# A nanobody against a Flavobacteriales O-acetyl-ADP-ribose deacetylase

Target sequence: MKIEVIQGDITKVEVDVIVNAANSSLLGGGGVDGAIHRAGGPKILEDCQKIRNRQGKCKTGEAVITTAGNLPAKKVIHTVGPVYNGGQRLEKEKELLANCYKNSLELAKENNFISIAFPNISTGIYKFPKELAAQIAIKTVKENAVLEKVIFVCFDDENYTVYKNYLEKE

Starting nanobody: EVQLVESGGGLVQAGGSLRLSCAASGSISSFFWMGWYRQAPGKQRVVVASIFNDGTIFYSNSVKGRFTISRDNAKNTVYLQMNSLKPEDTAVYYCWLVRAGQDPYWGQGTQVTVSS

Modelled complex:
Amino acid sequence: MKIEVIQGDITKVEVDVIVNAANSSLLGGGGVDGAIHRAGGPKILEDCQKIRNRQGKCKTGEAVITTAGNLPAKKVIHTVGPVYNGGQRLEKEKELLANCYKNSLELAKENNFISIAFPNISTGIYKFPKELAAQIAIKTVKENAVLEKVIFVCFDDENYTVYKNYLEKE
Amino acid sequence: EVQLVESGGGLVQAGGSLRLSCAASGSISSFFWMGWYRQAPGKQRVVVASIFNDGTIFYSNSVKGRFTISRDNAKNTVYLQMNSLKPEDTAVYYCWLVRAGQDPYWGQGTQVTVSS
Repeated sequence: MKIEVIQGDITKVEVDVIVNAANSSLLGGGGVDGAIHRAGGPKILEDCQKIRNRQGKCKTGEAVITTAGNLPAKKVIHTVGPVYNGGQRLEKEKELLANCYKNSLELAKENNFISIAFPNISTGIYKFPKELAAQIAIKTVKENAVLEKVIFVCFDDENYTVYKNYLEKE
Repeated sequence: EVQLVESGGGLVQAGGSLRLSCAASGSISSFFWMGWYRQAPGKQRVVVASIFNDGTIFYSNSVKGRFTISRDNAKNTVYLQMNSLKPEDTAVYYCWLVRAGQDPYWGQGTQVTVSS
């Protein structure tokens, strides 16, 4: 399994599956979520609404799959990262973040996909510490090596530097 | 914090028109995605129309050609012009705005009732 880190726009990455950092409503939001919906077009939100009709909200740590619309991917996997509440429930928050990666990889494998791109999950408005989030992301992906290629797509310099440093230590 | 106030709802006969307005307490030039959702009695809330900061506009198929979304940055207001109204358009209409790095802001809703 190959692990890559790039800095760029996840909506332009050519992979089988692009992962969206969604909120539990699945009705859209800011950051990468907004960028995915804008670039992918309305069919992504239409699929999200069908999922809500079937199951209700997407719980933290869970993952669901939709059309990719106009994105250069076969599907989008939406996963909901934990809100970091000052670390008061740190072990649970770490478990929930790990579940985002585990459940996304499981869905991708179940659909016979070979490549996946992850954004930075929970390190924006959800305030998960960037170094800890990167450790969990990289460890979880390595422990669940079920695809041929995993790309971590970092938007900002801080996340990119953190991921590069952790991957180089190995 | 941003507050949203919807107006323009009411009772109208089928075939009529209404214009919904959503006034924001702050500048809407900082929002990159805004729109209108509606919720009919006993149904889930669904998207009606949305507009991005780059001018990209999406409409649900049920309203395409009849409804027009627009924004006025000088007035910090988002509009929904609703023409050729049908009884199935009866719902509570919610304004919705997204700022970069923040969860969406929702209005309290305005009732639209279309009589046959």

The site on the deacetylase spans a glycine-rich loop (Gly28 to Gly31), helical stretches bearing His37, Arg38 and Leu45, and a separate loop around Ile125. Both chains are numbered sequentially, without antibody numbering.

Every structure and effect here comes from comparing computed predictions, and none is measured. Each trial makes replacements in the baseline, the best nanobody so far.

## CDR2 and the tip of CDR3

Q: By best estimate, does Phe58Asp strengthen, weaken or preserve binding?

A: It weakens binding, by this estimate. Phe58 in CDR2 rests against the target's Gly41 and Pro42, and with aspartate no reliable pose emerges. A small charged group is probably a poor cover for this nonpolar patch.

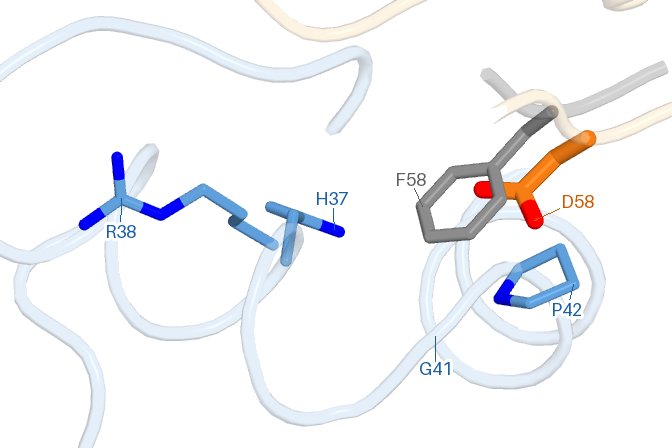
Phe58Asp beside the target's Arg38, Gly41 and Pro42, with the old side chain gray, the new one orange and target residues blue. Each close-up shows one of several predicted models, with close polar atoms joined by dashes; some don't hold up in repeat predictions, and the text doesn't count them.

Q: How does Gly101Phe alter predicted recognition of the target?

A: Recognition improves greatly. Gly101 in CDR3 only grazes the target's Gly31 and Ile125, whereas phenylalanine presses against both. The added nonpolar surface seems to outweigh a lost contact between the binder's Phe32 and the target's Gly30. Phe101 joins the baseline.

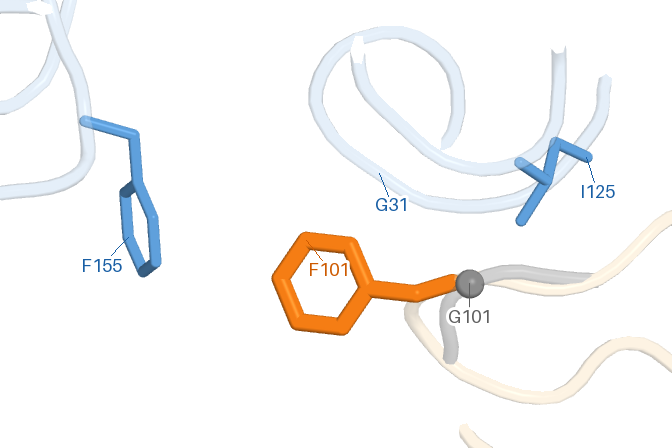
Gly101Phe with the target's Gly31, Ile125 and Phe155.

Q: On this new baseline, is Phe58Asp good or bad news for binding?

A: Bad news: predicted binding suffers badly. Phe58 now lies against the target's Arg38 as well as Gly41 and Pro42. Aspartate could in principle pair with arginine, yet the variant again lacks a dependable pose.

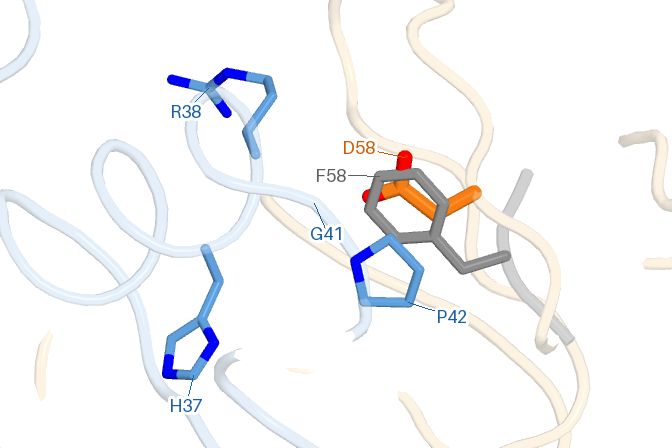
Phe58Asp with the target's His37, Arg38, Gly41 and Pro42.

## CDR1, CDR3 and the contact with the target's Arg38

Q: In what direction, if any, do Phe32Met and Asp103Leu together move predicted binding?

A: Sharply downward. Phe32 in CDR1 sits against the target's Gly34 and Arg38, while Asp103 in CDR3 brushes its Ile125 and Tyr126. The variant cannot be placed with confidence, and neither replacement can be blamed alone.

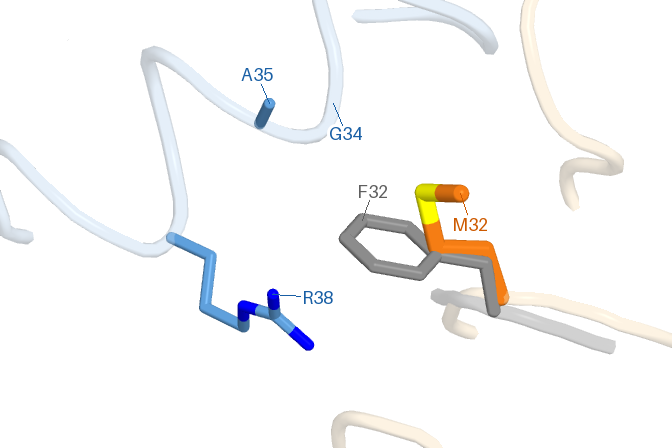
Phe32Met, laid onto the baseline's pose, with the target's Gly34, Ala35 and Arg38.

Q: Is Pro104His estimated to strengthen, weaken or preserve binding?

A: It weakens binding greatly, by this estimate. Pro104 in CDR3 skims the target's Gly28, and histidine also skims Asn23 and Ser25. The binder gains contacts through Thr56 and Phe101, but its Trp33 leaves the target's Gly34, and its framework loses hydrogen bonds to the target's Leu27 and Gln49. Proline's rigidity may help position the loop.

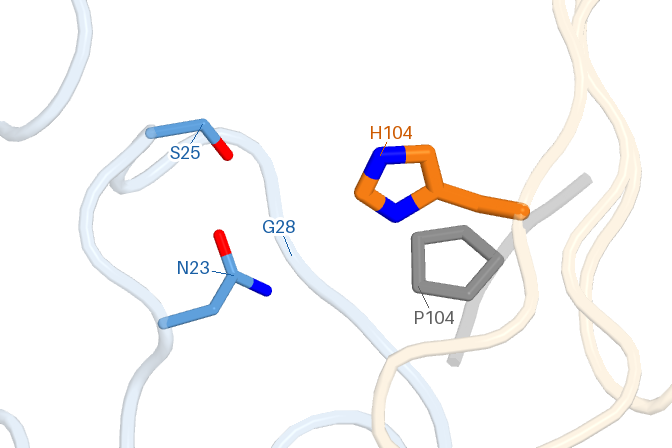
Pro104His with the target's Asn23, Ser25 and Gly28.

Q: What does Phe52Ala do to modelled recognition?

A: Recognition becomes much worse. Phe52 in CDR2 leans on the target's Arg38, and alanine yields no trustworthy pose. Aromatic faces pair well with arginine's flat, charged end, which a methyl group probably cannot cover.

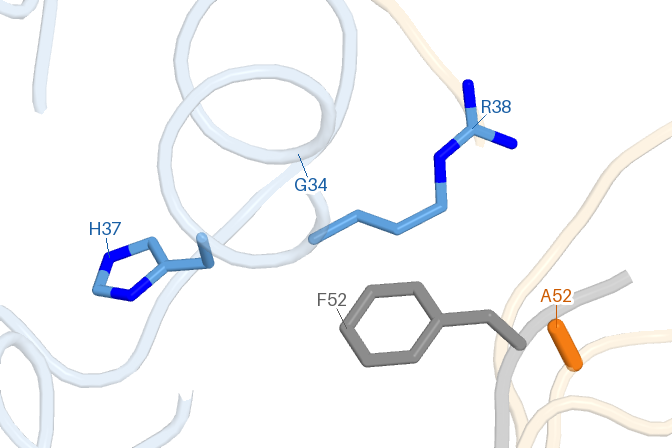
Phe52Ala, laid onto the baseline's pose, with the target's Gly34, His37 and Arg38.

Q: What news do Gln102Gly and Asp103Tyr bring for binding?

A: Good news: predicted binding rises. Binder position 102 stays in light contact with the target's Gly30 and Ile125. Tyr103 settles against the target's Ile125 and Tyr126, which aspartate only brushed, while the binder's Phe101 eases off the target's Gly31. Packing, charge removal or glycine's flexibility could each contribute. Both replacements carry forward.

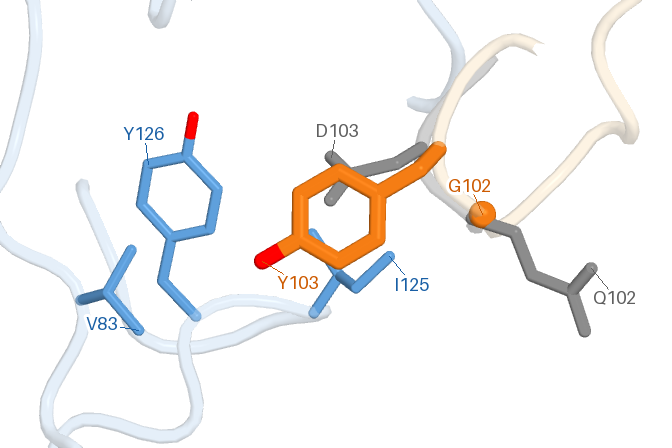
Gln102Gly and Asp103Tyr with the target's Val83, Ile125 and Tyr126.

Q: Which way, if any, does Phe52His move predicted binding?

A: Far downward. Phe52's contact with the target's Arg38 gives way to an uncertain pose. Histidine keeps a ring, but apparently one too small or polar to serve.

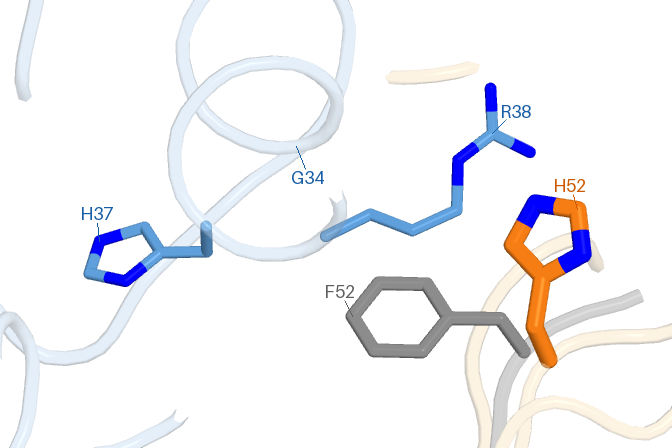
Phe52His, laid onto the baseline's pose, with the target's Gly34, His37 and Arg38.

## The binder's Trp33 and CDR3

Q: By best estimate, does Trp33Thr strengthen, weaken or preserve binding?

A: It weakens binding severely, by this estimate. Trp33 in CDR1 spans the target's Gly28, Gly34 and His37, and threonine gives no convincing pose. Glycines leave backbone exposed, which likely suits a broad, flat ring.

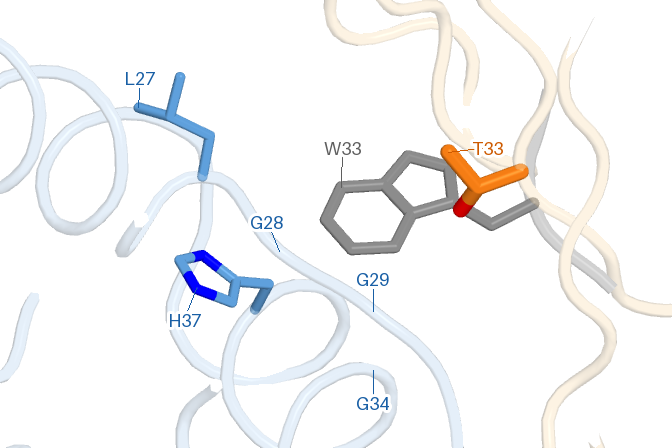
Trp33Thr with the target's Gly28, Gly34 and His37.

Q: How does Tyr103Gln alter predicted recognition?

A: Recognition is essentially unchanged. Glutamine keeps tyrosine's contact with the target's Ile125 but drops Tyr126, and the binder's Phe101 picks up the target's Phe155. A ring at 103 seems dispensable, though the baseline keeps tyrosine.

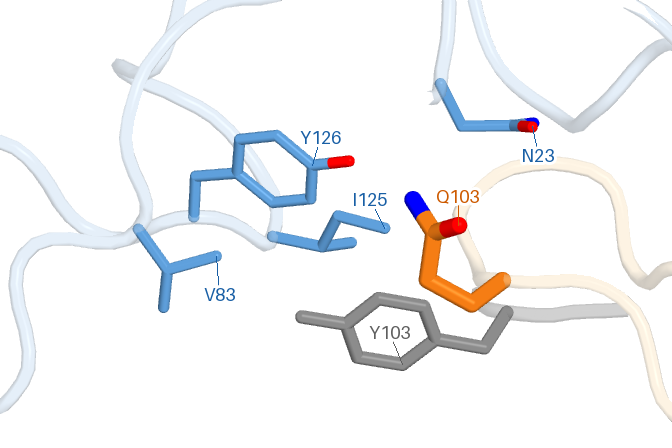
Tyr103Gln with the target's Val83, Ile125 and Tyr126.

Q: Is Trp33Leu good or bad news for binding?

A: Bad news: predicted binding falls steeply. No reliable pose replaces tryptophan's hold on the target's Gly28, Gly34 and His37. Leucine is nonpolar too, so that property alone appears insufficient.

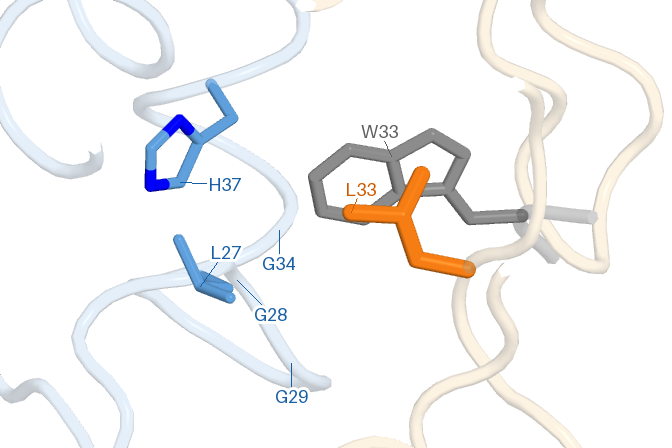
Trp33Leu with the target's Gly28, Gly34 and His37.

Q: In what direction, if any, does Tyr103Val move predicted binding?

A: Upward. Valine merely grazes the target's Ile125, giving up tyrosine's packing there and on Tyr126, while the binder's Asp54 gains contact with the target's Arg38. The local contacts do not explain the gain; a subtle shift in pose might. Val103 enters the baseline.

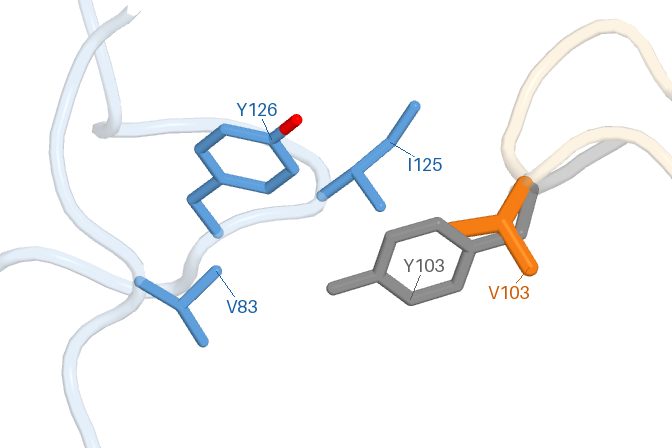
Tyr103Val with the target's Val83, Ile125 and Tyr126.

Q: Are Phe101Leu and Pro104Ile together estimated to strengthen, weaken or preserve binding?

A: They weaken it greatly, by this estimate. Phe101 now only brushes the target's Ile125, and Pro104 skims its Asn23, Gly28 and Gly29, yet the variant has no dependable pose. Losing proline is a plausible cause, given Pro104His, but the two effects cannot be separated.

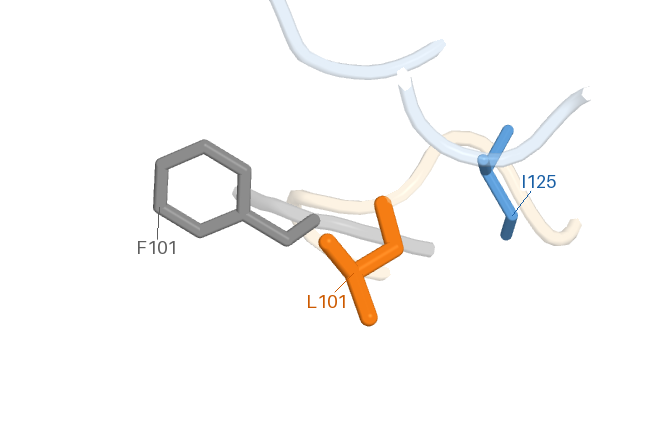
Phe101Leu with the target's Ile125.

Q: What does Phe101Met do to modelled recognition?

A: Recognition stays about the same. Methionine lightly meets the target's Ile125, as phenylalanine does, along with Gly31 and Gly124. Nonpolar bulk may matter more here than aromatic character. The baseline retains Phe101.

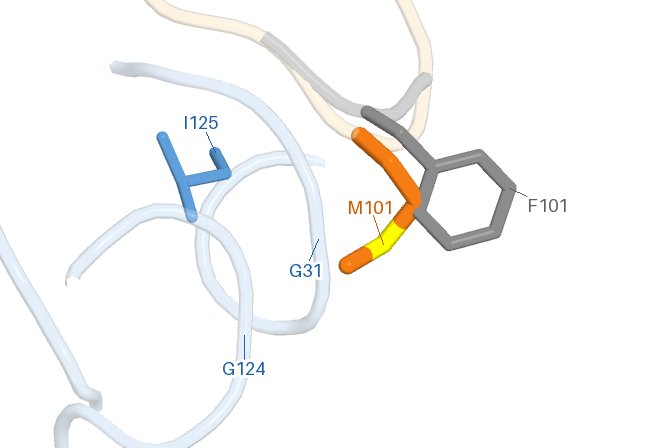
Phe101Met with the target's Gly31, Gly124 and Ile125.

## The rings facing the target's Gly34 to Pro42

Q: What news does Phe32Arg bring for binding?

A: Bad news: predicted binding suffers heavily. Phe32 covers the target's Gly34 and Arg38, whereas arginine only grazes Gly31. The binder's Asp54 also loses that Arg38 contact, although its Phe101 moves onto the target's Ile125. Lost ring packing is a likely cause, perhaps worsened by repulsion between the arginines.

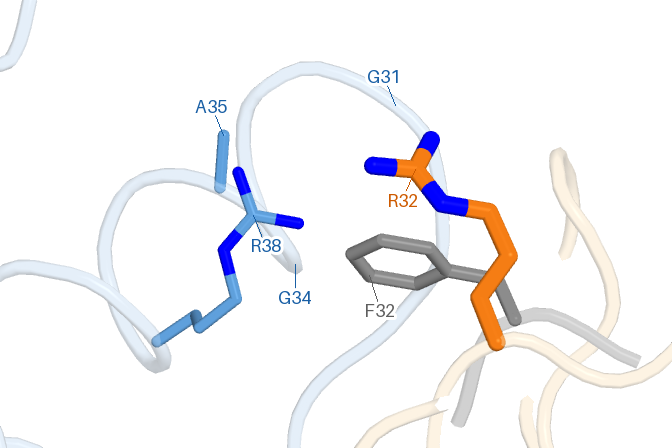
Phe32Arg with the target's Gly31, Gly34, Ala35 and Arg38.

Q: Which way, if any, does Trp33Phe move predicted binding?

A: Steeply downward. Even this aromatic replacement leaves the pose uncertain. Bridging the target's Gly28, Gly34 and His37 seems to take tryptophan's larger double ring.

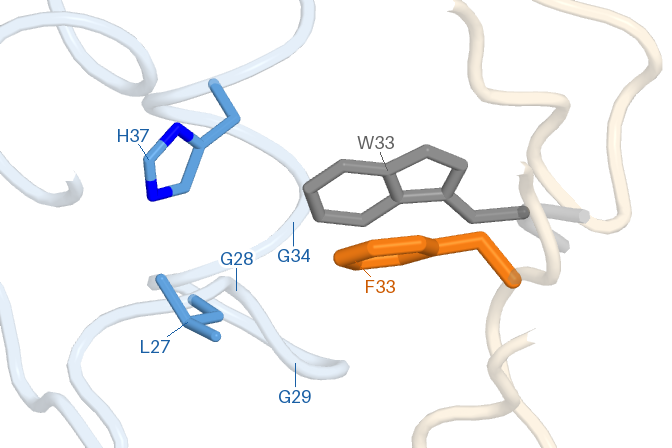
Trp33Phe with the target's Gly28, Gly34 and His37.

Q: By best estimate, does Phe52Gln strengthen, weaken or preserve binding?

A: It weakens binding greatly, by this estimate. Glutamine could hydrogen-bond to the target's Arg38, where Phe52 rests, but no credible pose appears. As with alanine and histidine, a large nonpolar face is probably what is missing.

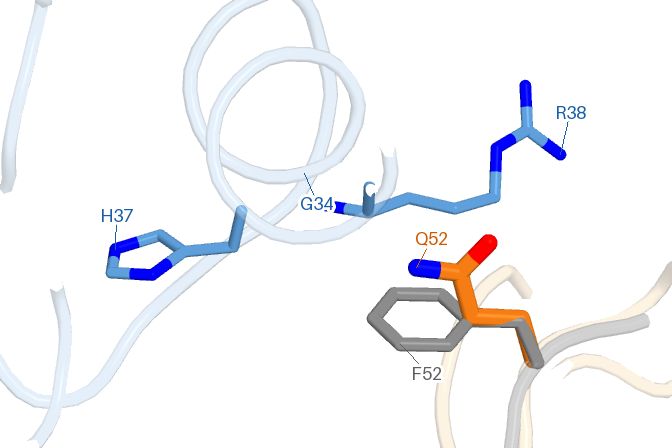
Phe52Gln, laid onto the baseline's pose, with the target's Gly34, His37 and Arg38.

Q: How do Phe52Trp and Phe58Asp together alter predicted recognition?

A: Recognition worsens. Trp52 keeps the target's Arg38 and adds His37, while Asp58 keeps Pro42 but loses Arg38 and Gly41. The binder's Phe32 and Asp54 also come off the target's Arg38, despite a new hydrogen bond to it from Thr56 and added CDR3 packing. A pose survives, unlike with Phe58Asp alone on earlier baselines, but tryptophan is never tested by itself.

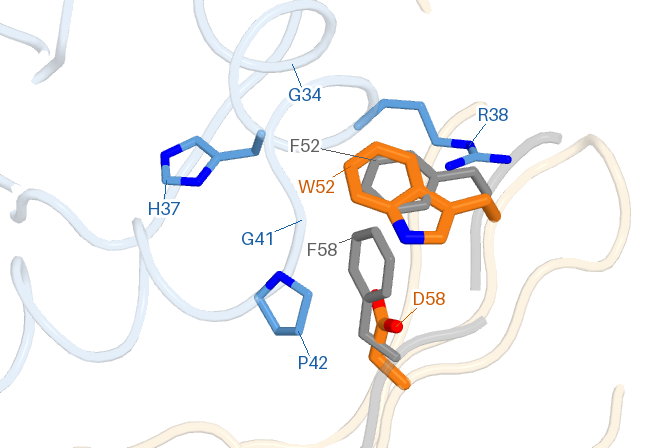
Phe52Trp and Phe58Asp with the target's His37, Arg38, Gly41 and Pro42.

## The whole interface

The best design overall carries Gly101Phe, Gln102Gly and Asp103Val. It has a confidently modelled interface and is predicted to bind far better than the start.

Final nanobody: EVQLVESGGGLVQAGGSLRLSCAASGSISSFFWMGWYRQAPGKQRVVVASIFNDGTIFYSNSVKGRFTISRDNAKNTVYLQMNSLKPEDTAVYYCWLVRAFGVPYWGQGTQVTVSS

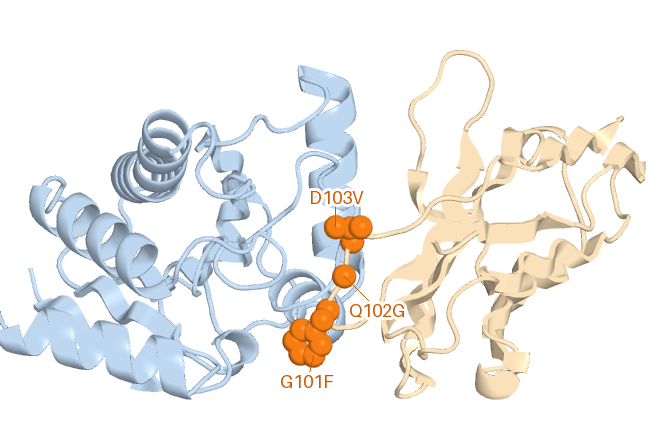
The final complex, with the target pale blue, the binder pale orange and side chains that differ from the start as orange spheres.

The predictions favor aromatic cover along the target's Gly28 to Pro42. The binder's Trp33 bridges the target's Gly28, Gly34 and His37, while its Phe32, Phe52 and Phe58 surround the target's Arg38. The binder's Asn53 and Asp54 add a hydrogen bond and a salt bridge to that arginine. Untested in these trials, the binder's Tyr37, Gln44, Val46, Val47 and Trp106 engage the target's Leu27 and Leu45 to Asn53, and its Trp96, Val98 and Ala100 line the glycine-rich loop.

CDR3 near the target's Ile125 appears more adaptable. The predictions favor phenylalanine or methionine at binder position 101, valine at 103 alongside Gly102, and proline kept at 104. They argue against shrinking the binder's Trp33, putting small or polar side chains at 52, or swapping the rings at 32 and 58 for arginine and aspartate, respectively.